Mutating a minibinder against a DUF6699 protein

The target is a DUF6699 domain-containing protein from Brassicaceae.

Target sequence: MGNTLIQPLNLSSLLDSVSWTISEPTSTANVIIDSFSASGHKDIERISLSAFFDAKKNDSFTHSMRLLTESERMELVYKNHFITLLLPIDWYGEMGPSSRSYFSETGFTCQQILQHIYEFYQENMSEEEIKAAIHTNSRQSEKLRAADSVLKDGKTVFKRIQYLGSQNGFEMLKRVSSFNCSNIYELIIKA

Starting binder: NIIELFNQIMAELLENSDNKELQEIVIKEAIERIDEKMKTASDDEKKLLQKFKEYLEEMEKELEQ

Predicted starting complex, target first:
Amino acid sequence: MGNTLIQPLNLSSLLDSVSWTISEPTSTANVIIDSFSASGHKDIERISLSAFFDAKKNDSFTHSMRLLTESERMELVYKNHFITLLLPIDWYGEMGPSSRSYFSETGFTCQQILQHIYEFYQENMSEEEIKAAIHTNSRQSEKLRAADSVLKDGKTVFKRIQYLGSQNGFEMLKRVSSFNCSNIYELIIKA
Amino acid sequence: NIIELFNQIMAELLENSDNKELQEIVIKEAIERIDEKMKTASDDEKKLLQKFKEYLEEMEKELEQ
Repeated sequence: MGNTLIQPLNLSSLLDSVSWTISEPTSTANVIIDSFSASGHKDIERISLSAFFDAKKNDSFTHSMRLLTESERMELVYKNHFITLLLPIDWYGEMGPSSRSYFSETGFTCQQILQHIYEFYQENMSEEEIKAAIHTNSRQSEKLRAADSVLKDGKTVFKRIQYLGSQNGFEMLKRVSSFNCSNIYELIIKA
Repeated sequence: NIIELFNQIMAELLENSDNKELQEIVIKEAIERIDEKMKTASDDEKKLLQKFKEYLEEMEKELEQ
């Protein structure tokens, strides 16, 4: 099936294993590697259930449930110089996502991708985003309207992470196949 | 700045994801804007603009498939 070398088209599988709450700094991001899923059943027949449970329950002692290492953070996960991320503004999808395009002379490390996502949500919503959000008739807009009433004193800003809400788990970056460009990825979030 | 221009162009392409003719027009106009900016750009800016132009040219090629 081929000798397909799709360096600019594929993100590294490392990102598929990341577990991270986007409102938290990227230093808190974990990697989850399920050795039983990845290796098949031949390893399972030699592992006691007690050792298996210890590995799964004690995240600080297993490779599958630990912080990203420095080597993993610096791994090049996308070698193209440009990436475009589609970043959801709201949980319920009533607003279309915002797009952000990024440049790197050497491609993108895992850390750079996570940091770009983090920083996007730490930025203040634009005036256009606020206007659009206020006009959606949703629970999310109530949070924004309450924050908007405080903005008159000039001290309170409304960050995108505040509008996105508390259900902001990183799930994956999914390539957008409906557009004929191979470097657009949609952030999928989970509860 | 140049990254903001890139963001604007990508947003327009995505808004028109089902209209290849409009996307091709957006890309061609963007390439023209990049060529014009190169005339007054610094050496560092020219390198970034050239990479951006090459990226847009690859997208244009993929649209024609």

All structures and binding effects here are predicted by computer, with no experimental measurement involved.

Problem: Trial 1 makes Q23E in the starting binder. How does it compare with this parent sequence?

Solution: It scores below the parent. In helix 2, the binder's Gln23 rests against target Phe179, whereas the variant cannot be placed reliably. A negative charge may be unwelcome beside that aromatic ring.

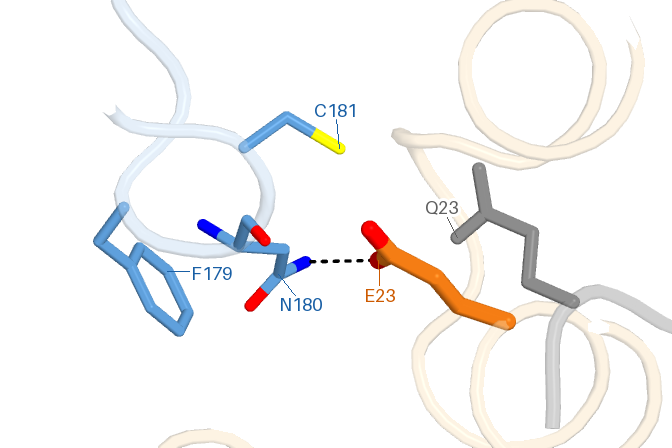
Q23E near target Phe179, Asn180 and Cys181, with the old side chain gray, the new one orange and target residues blue. Throughout, dashed lines are the polar contacts of just the one model drawn; the description keeps to bonds found in a majority of the models.

Problem: What happens with M10Y+L48F in trial 2?

Solution: The pair scores far below the parent. Binder Met10 (helix 1) meets target Ile184, and binder Leu48 (helix 3) meets target Phe103. With two rings substituted, the binding position becomes uncertain. Crowding is plausible, but either mutation could be responsible.

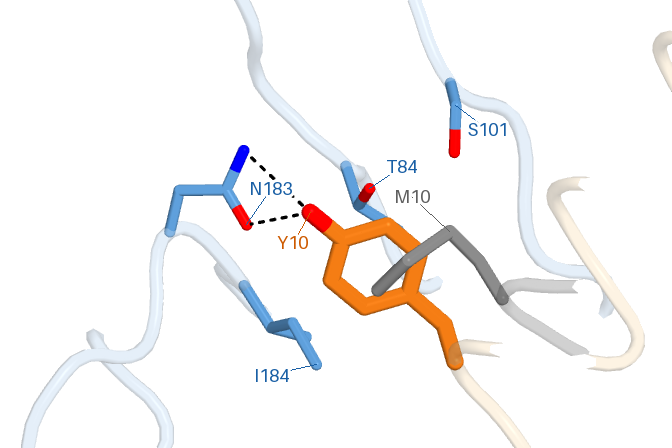
M10Y beside target Thr84, Ser101, Asn183 and Ile184.

Problem: How does K51Y+Y55M fare in trial 3?

Solution: It scores about level with the parent, which stays. In helix 3, Tyr51 keeps lysine's contacts with target His81, Phe82 and Phe103. Met55 still touches target Phe82 but loses tyrosine's contact and hydrogen bond with target Asn183, while binder Lys47 reaches target Glu105. Gains and losses may cancel.

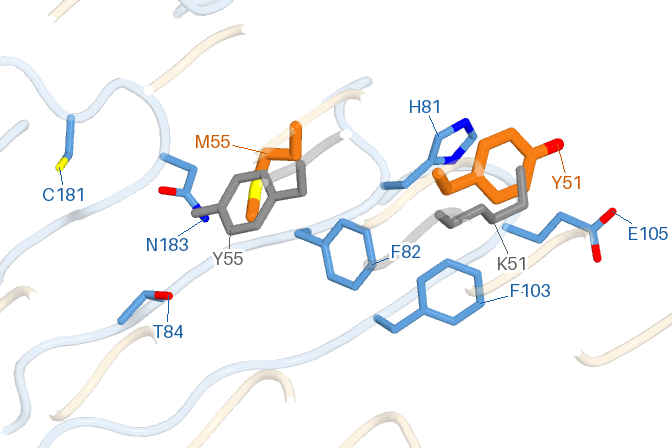
K51Y+Y55M with target His81, Phe82, Phe103 and Asn183.

Problem: Trial 4 introduces L48V+Y55W. What follows?

Solution: The score is essentially unchanged, so neither mutation is kept. The smaller Val48 still reaches target Phe103. Trp55 lies against target Cys181 and Asn183, giving up the Phe82 contact and the hydrogen bond.

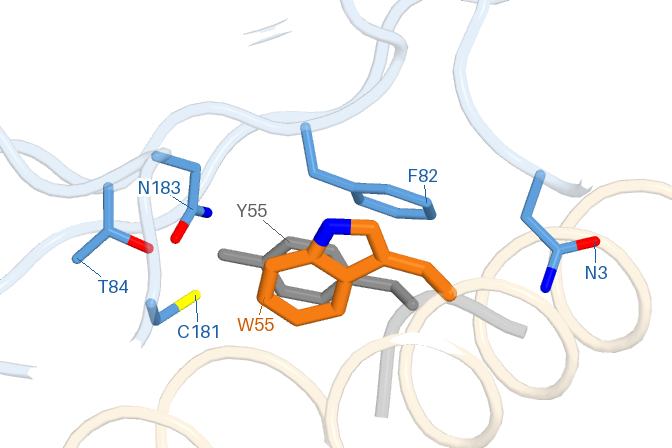
Y55W among target Phe82, Cys181 and Asn183.

Problem: What does Y55K do in trial 5?

Solution: It roughly ties with the parent and is set aside. Lysine's long chain preserves the contacts with target Phe82 and Asn183 without the hydrogen bond, suggesting that this bond is dispensable in the starting binder.

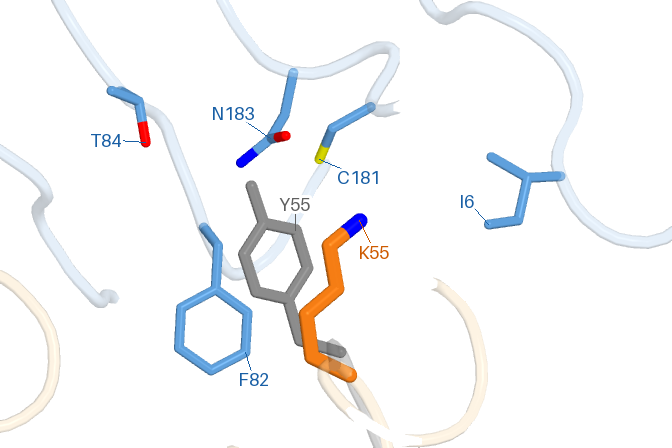
Y55K near target Phe82 and Asn183.

Problem: Where does L14Q+K51V land in trial 6?

Solution: It lands below the parent, with no dependable model of the complex. Binder Leu14, in helix 1, had touched target Leu86 and Ile184, and binder Lys51 had spanned target His81, Phe82 and Phe103. Glutamine may be too polar, valine too short, or both.

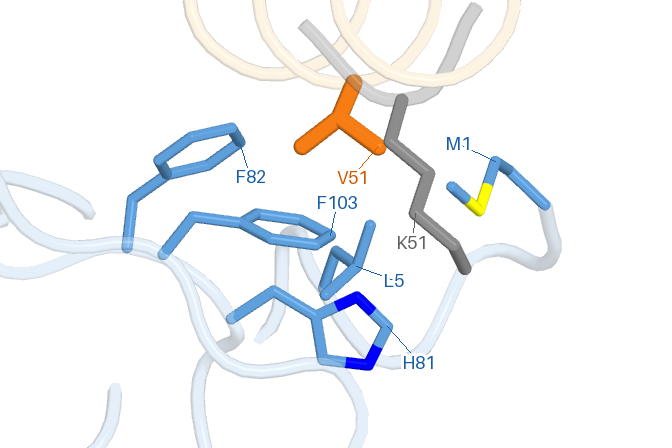
K51V beside target His81, Phe82 and Phe103.

Problem: What is the effect of I3L in trial 7?

Solution: The variant scores above the parent and becomes the new parent sequence. In helix 1, Ile3 grazes target Ser101 and Phe103, and Leu3 grazes only Phe103. These contacts do not explain the gain, though leucine generally suits helices better.

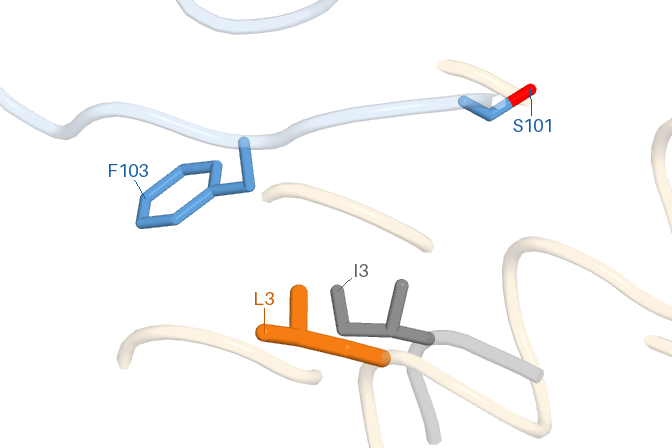
I3L near target Ser101 and Phe103.

Problem: Trial 8 applies F6M+M10Q to this parent. How does it do?

Solution: Its score falls below the parent's, and the binder shifts. In helix 1, Met6 retains phenylalanine's contacts with target Phe82 and Ser101, while position 10 trades its Ser101 contact for a hydrogen bond to target Asn183. Binder Asn7 switches its hydrogen bond from the target's Ser101 backbone to Ser99. Binder Leu48 gains target Phe82, and binder Tyr55 loses target Cys181. Reduced hydrophobic surface may be the cost, but the two mutations cannot be separated.

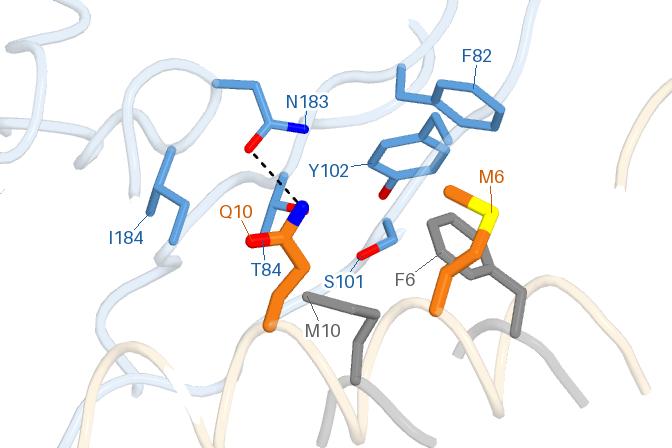
F6M+M10Q with target Phe82, Ser101, Asn183 and Ile184.

Problem: What about F6S in trial 9?

Solution: It scores far below the parent, and its placement is unreliable. Serine is small and polar, so it probably cannot replace the ring against target Phe82 and Ser101.

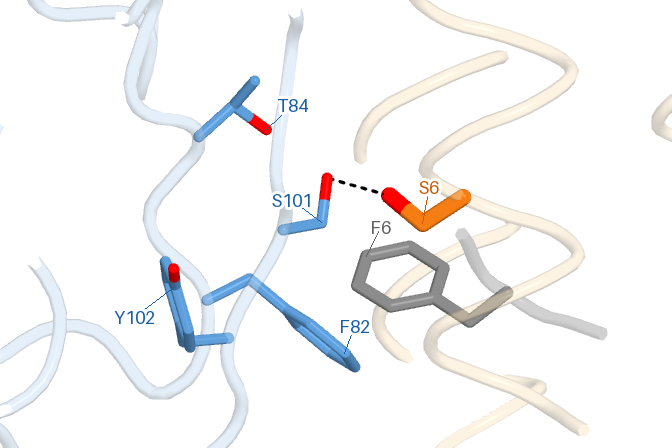
F6S near target Phe82 and Ser101.

Problem: How does F6D compare in trial 10?

Solution: This also scores far below the parent, without a trustworthy binding position. Aspartate removes the ring and would put a charge against target Phe82. Together, the substitutions suggest that binder position 6 needs hydrophobic bulk.

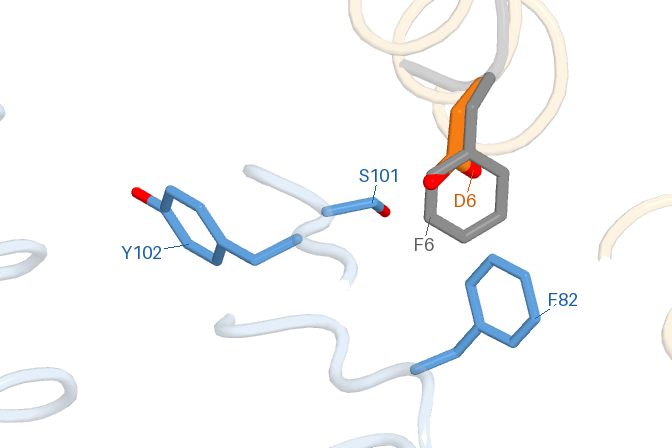
F6D, laid onto the parent's pose, near target Phe82, Ser101 and Tyr102.

Problem: Trial 11 makes L14D. What is the result?

Solution: The score drops far below the parent's, and no arrangement is predicted with confidence. In this parent, binder Leu14 nestles against target Phe179 and Ile184. Burying a carboxylate there is probably costly, and a preference for nonpolar side chains would also fit trial 6.

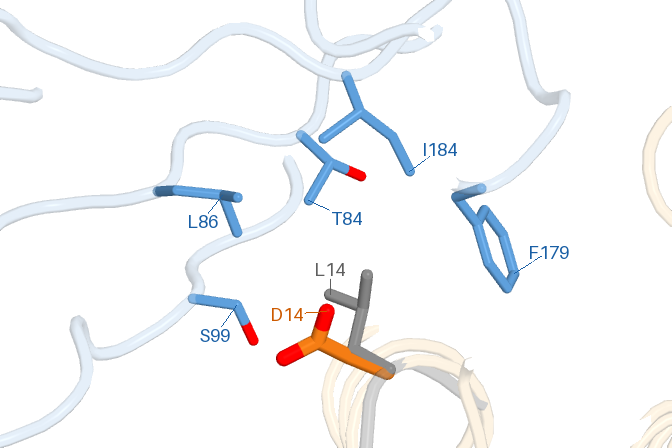
L14D, laid onto the parent's pose, near target Leu86, Phe179 and Ile184.

Problem: What comes of Q23R+M59Y in trial 12?

Solution: The pair scores below the parent. Arg23 only brushes target Phe179, where glutamine made firmer contact. In helix 3, position 59 moves from target Cys181 to Phe179, and binder Tyr55 also loses Cys181. Looser packing along this target loop may explain the decline, though neither mutation is tested alone.

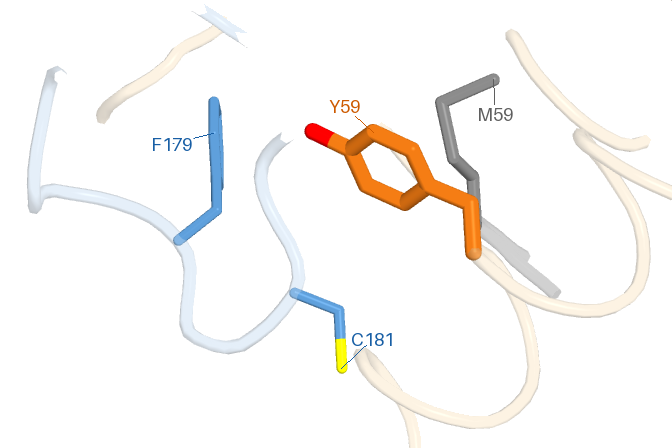
M59Y beside target Phe179 and Cys181.

Problem: How does K51F perform in trial 13?

Solution: It scores far above the parent and is carried forward alongside I3L. Lys51 touches target Phe82 and Phe103 in the parent, while Phe51 adds target His81 and Glu105. Binder Phe52 also gains target Phe103. A nonpolar ring appears to suit this aromatic patch. Tyrosine brought no net gain in trial 3, but it carried a hydroxyl and came with Y55M.

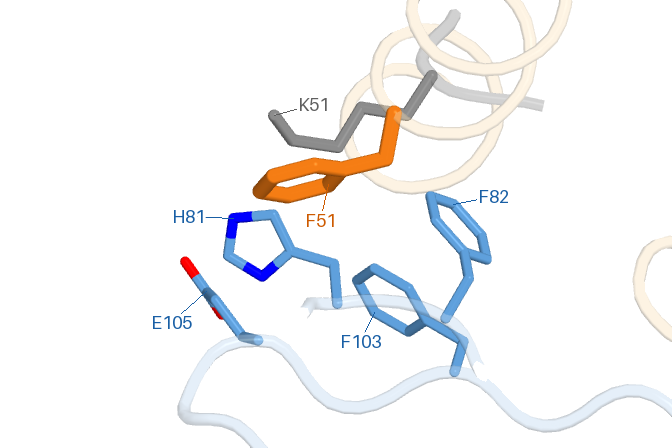
K51F among target His81, Phe82, Phe103 and Glu105.

Problem: Trial 14 puts K47D into the updated parent. What happens?

Solution: The variant scores far below it. Binder Lys47, in helix 3, forms a salt bridge with target Glu105, whereas Asp47 makes no lasting target contact. The charge reversal probably replaces attraction with repulsion.

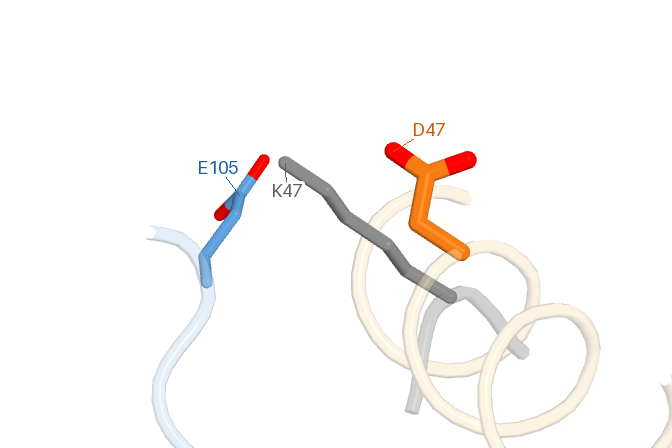
K47D near target Glu105.

Problem: Where does L48N stand in trial 15?

Solution: Its score is far below the parent's. Asn48 still touches target Phe103, but binder Phe52 loses that contact and binder Leu14 loses target Ile184. Binder Met10 moves from target Ser101 to Thr84 and Ile184. A polar amide probably suits Phe103 poorly, given that nonpolar valine was tolerated in trial 4.

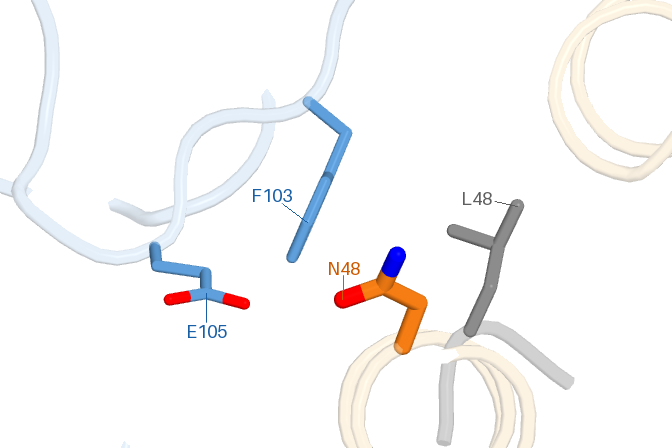
L48N beside target Phe103 and Glu105.

Problem: What does Y55W do on its own in trial 16?

Solution: It scores far below the parent. Trp55 keeps target Phe82 and Asn183 and adds Cys181, but loses the hydrogen bond to Asn183. Binder Asn7 gains target Arg100, binder Met10 moves from target Ser101 to Ile184, and binder Phe52 loses target Phe103. Earlier variants, including one with tryptophan, lost that hydrogen bond without penalty. The larger ring may therefore disturb packing specific to this parent.

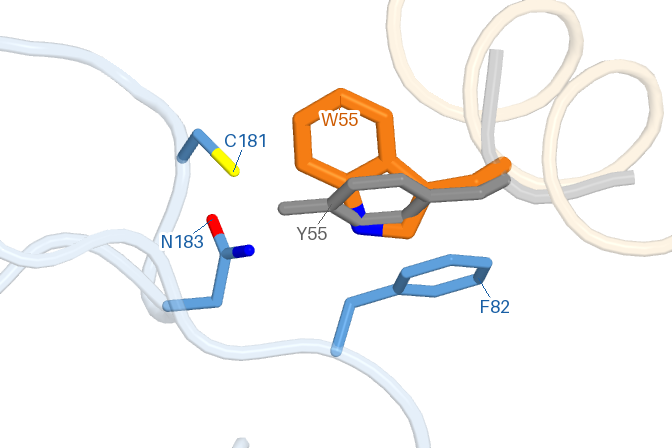
Y55W with target Phe82, Cys181 and Asn183.

Problem: How does N7S+A11M fare in trial 17?

Solution: The pair scores above the parent and is kept. In helix 1, Ser7 hydrogen-bonds to target Ser99, replacing asparagine's contact with Ser101 and bond to its backbone. Ala11 only skimmed target Ser99, while Met11 reaches Leu86, Ser99 and Ile184. The binder shifts, bringing its Leu3 against target Phe82 and Tyr102 and its Phe6 against target Asn183. Binder Met10 loses target Ser101, and binder Phe52 loses target Phe82 and Phe103. Methionine may fill a hydrophobic gap, but neither mutation can be credited alone.

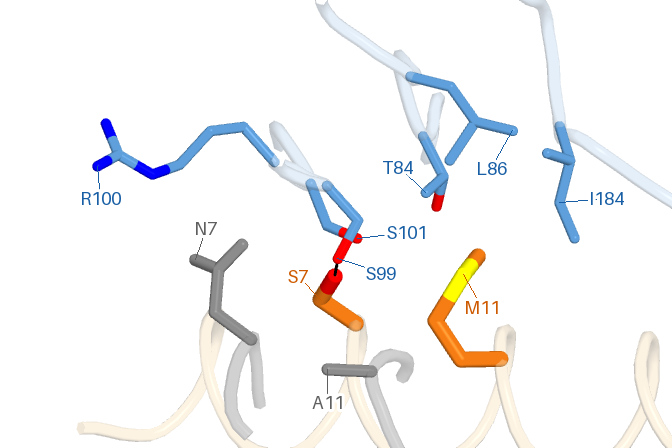
N7S+A11M near target Leu86, Ser99, Ser101 and Ile184.

The best design overall carries I3L+N7S+A11M+K51F. It scores far above the starting binder, and its interface is predicted with confidence.

Final binder: NILELFSQIMMELLENSDNKELQEIVIKEAIERIDEKMKTASDDEKKLLQFFKEYLEEMEKELEQ

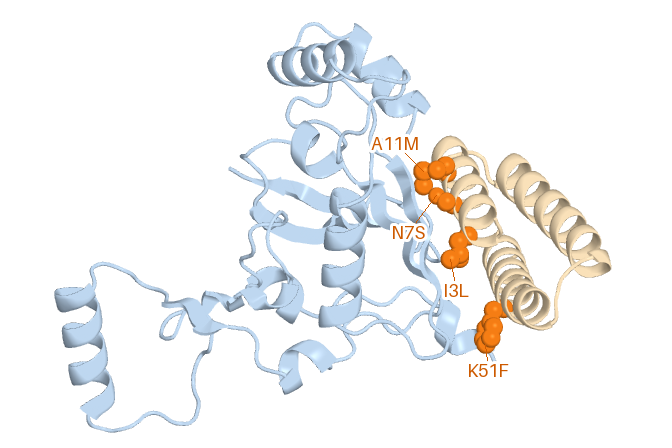
The final complex, with the target pale blue, the binder pale orange and side chains that differ from the start as orange spheres.

For this target, the predictions favor a largely hydrophobic face on helices 1 and 3. Binder Phe6, Leu48 and Phe51 cover the aromatic patch around target Phe82 and Phe103, with Leu3 alongside. Positions 6 and 51 do best with phenylalanine, and position 48 with an aliphatic side chain. Binder Met10, Met11 and Leu14 supply nonpolar chains around target Ile184.

Among polar contacts, the predictions favor a positive charge at binder position 47 facing target Glu105. The best model also has hydrogen bonds from binder Ser7 to target Ser99, and from binder Tyr55 to target Asn183 and the Cys181 backbone. Gln23 and Met59 are best left as they are among the options tried.

The changes to avoid, by these predictions, are small polar or acidic side chains at binder positions 6, 14 and 48, acids at 23 and 47, and tryptophan at 55 in a binder carrying Leu3 and Phe51.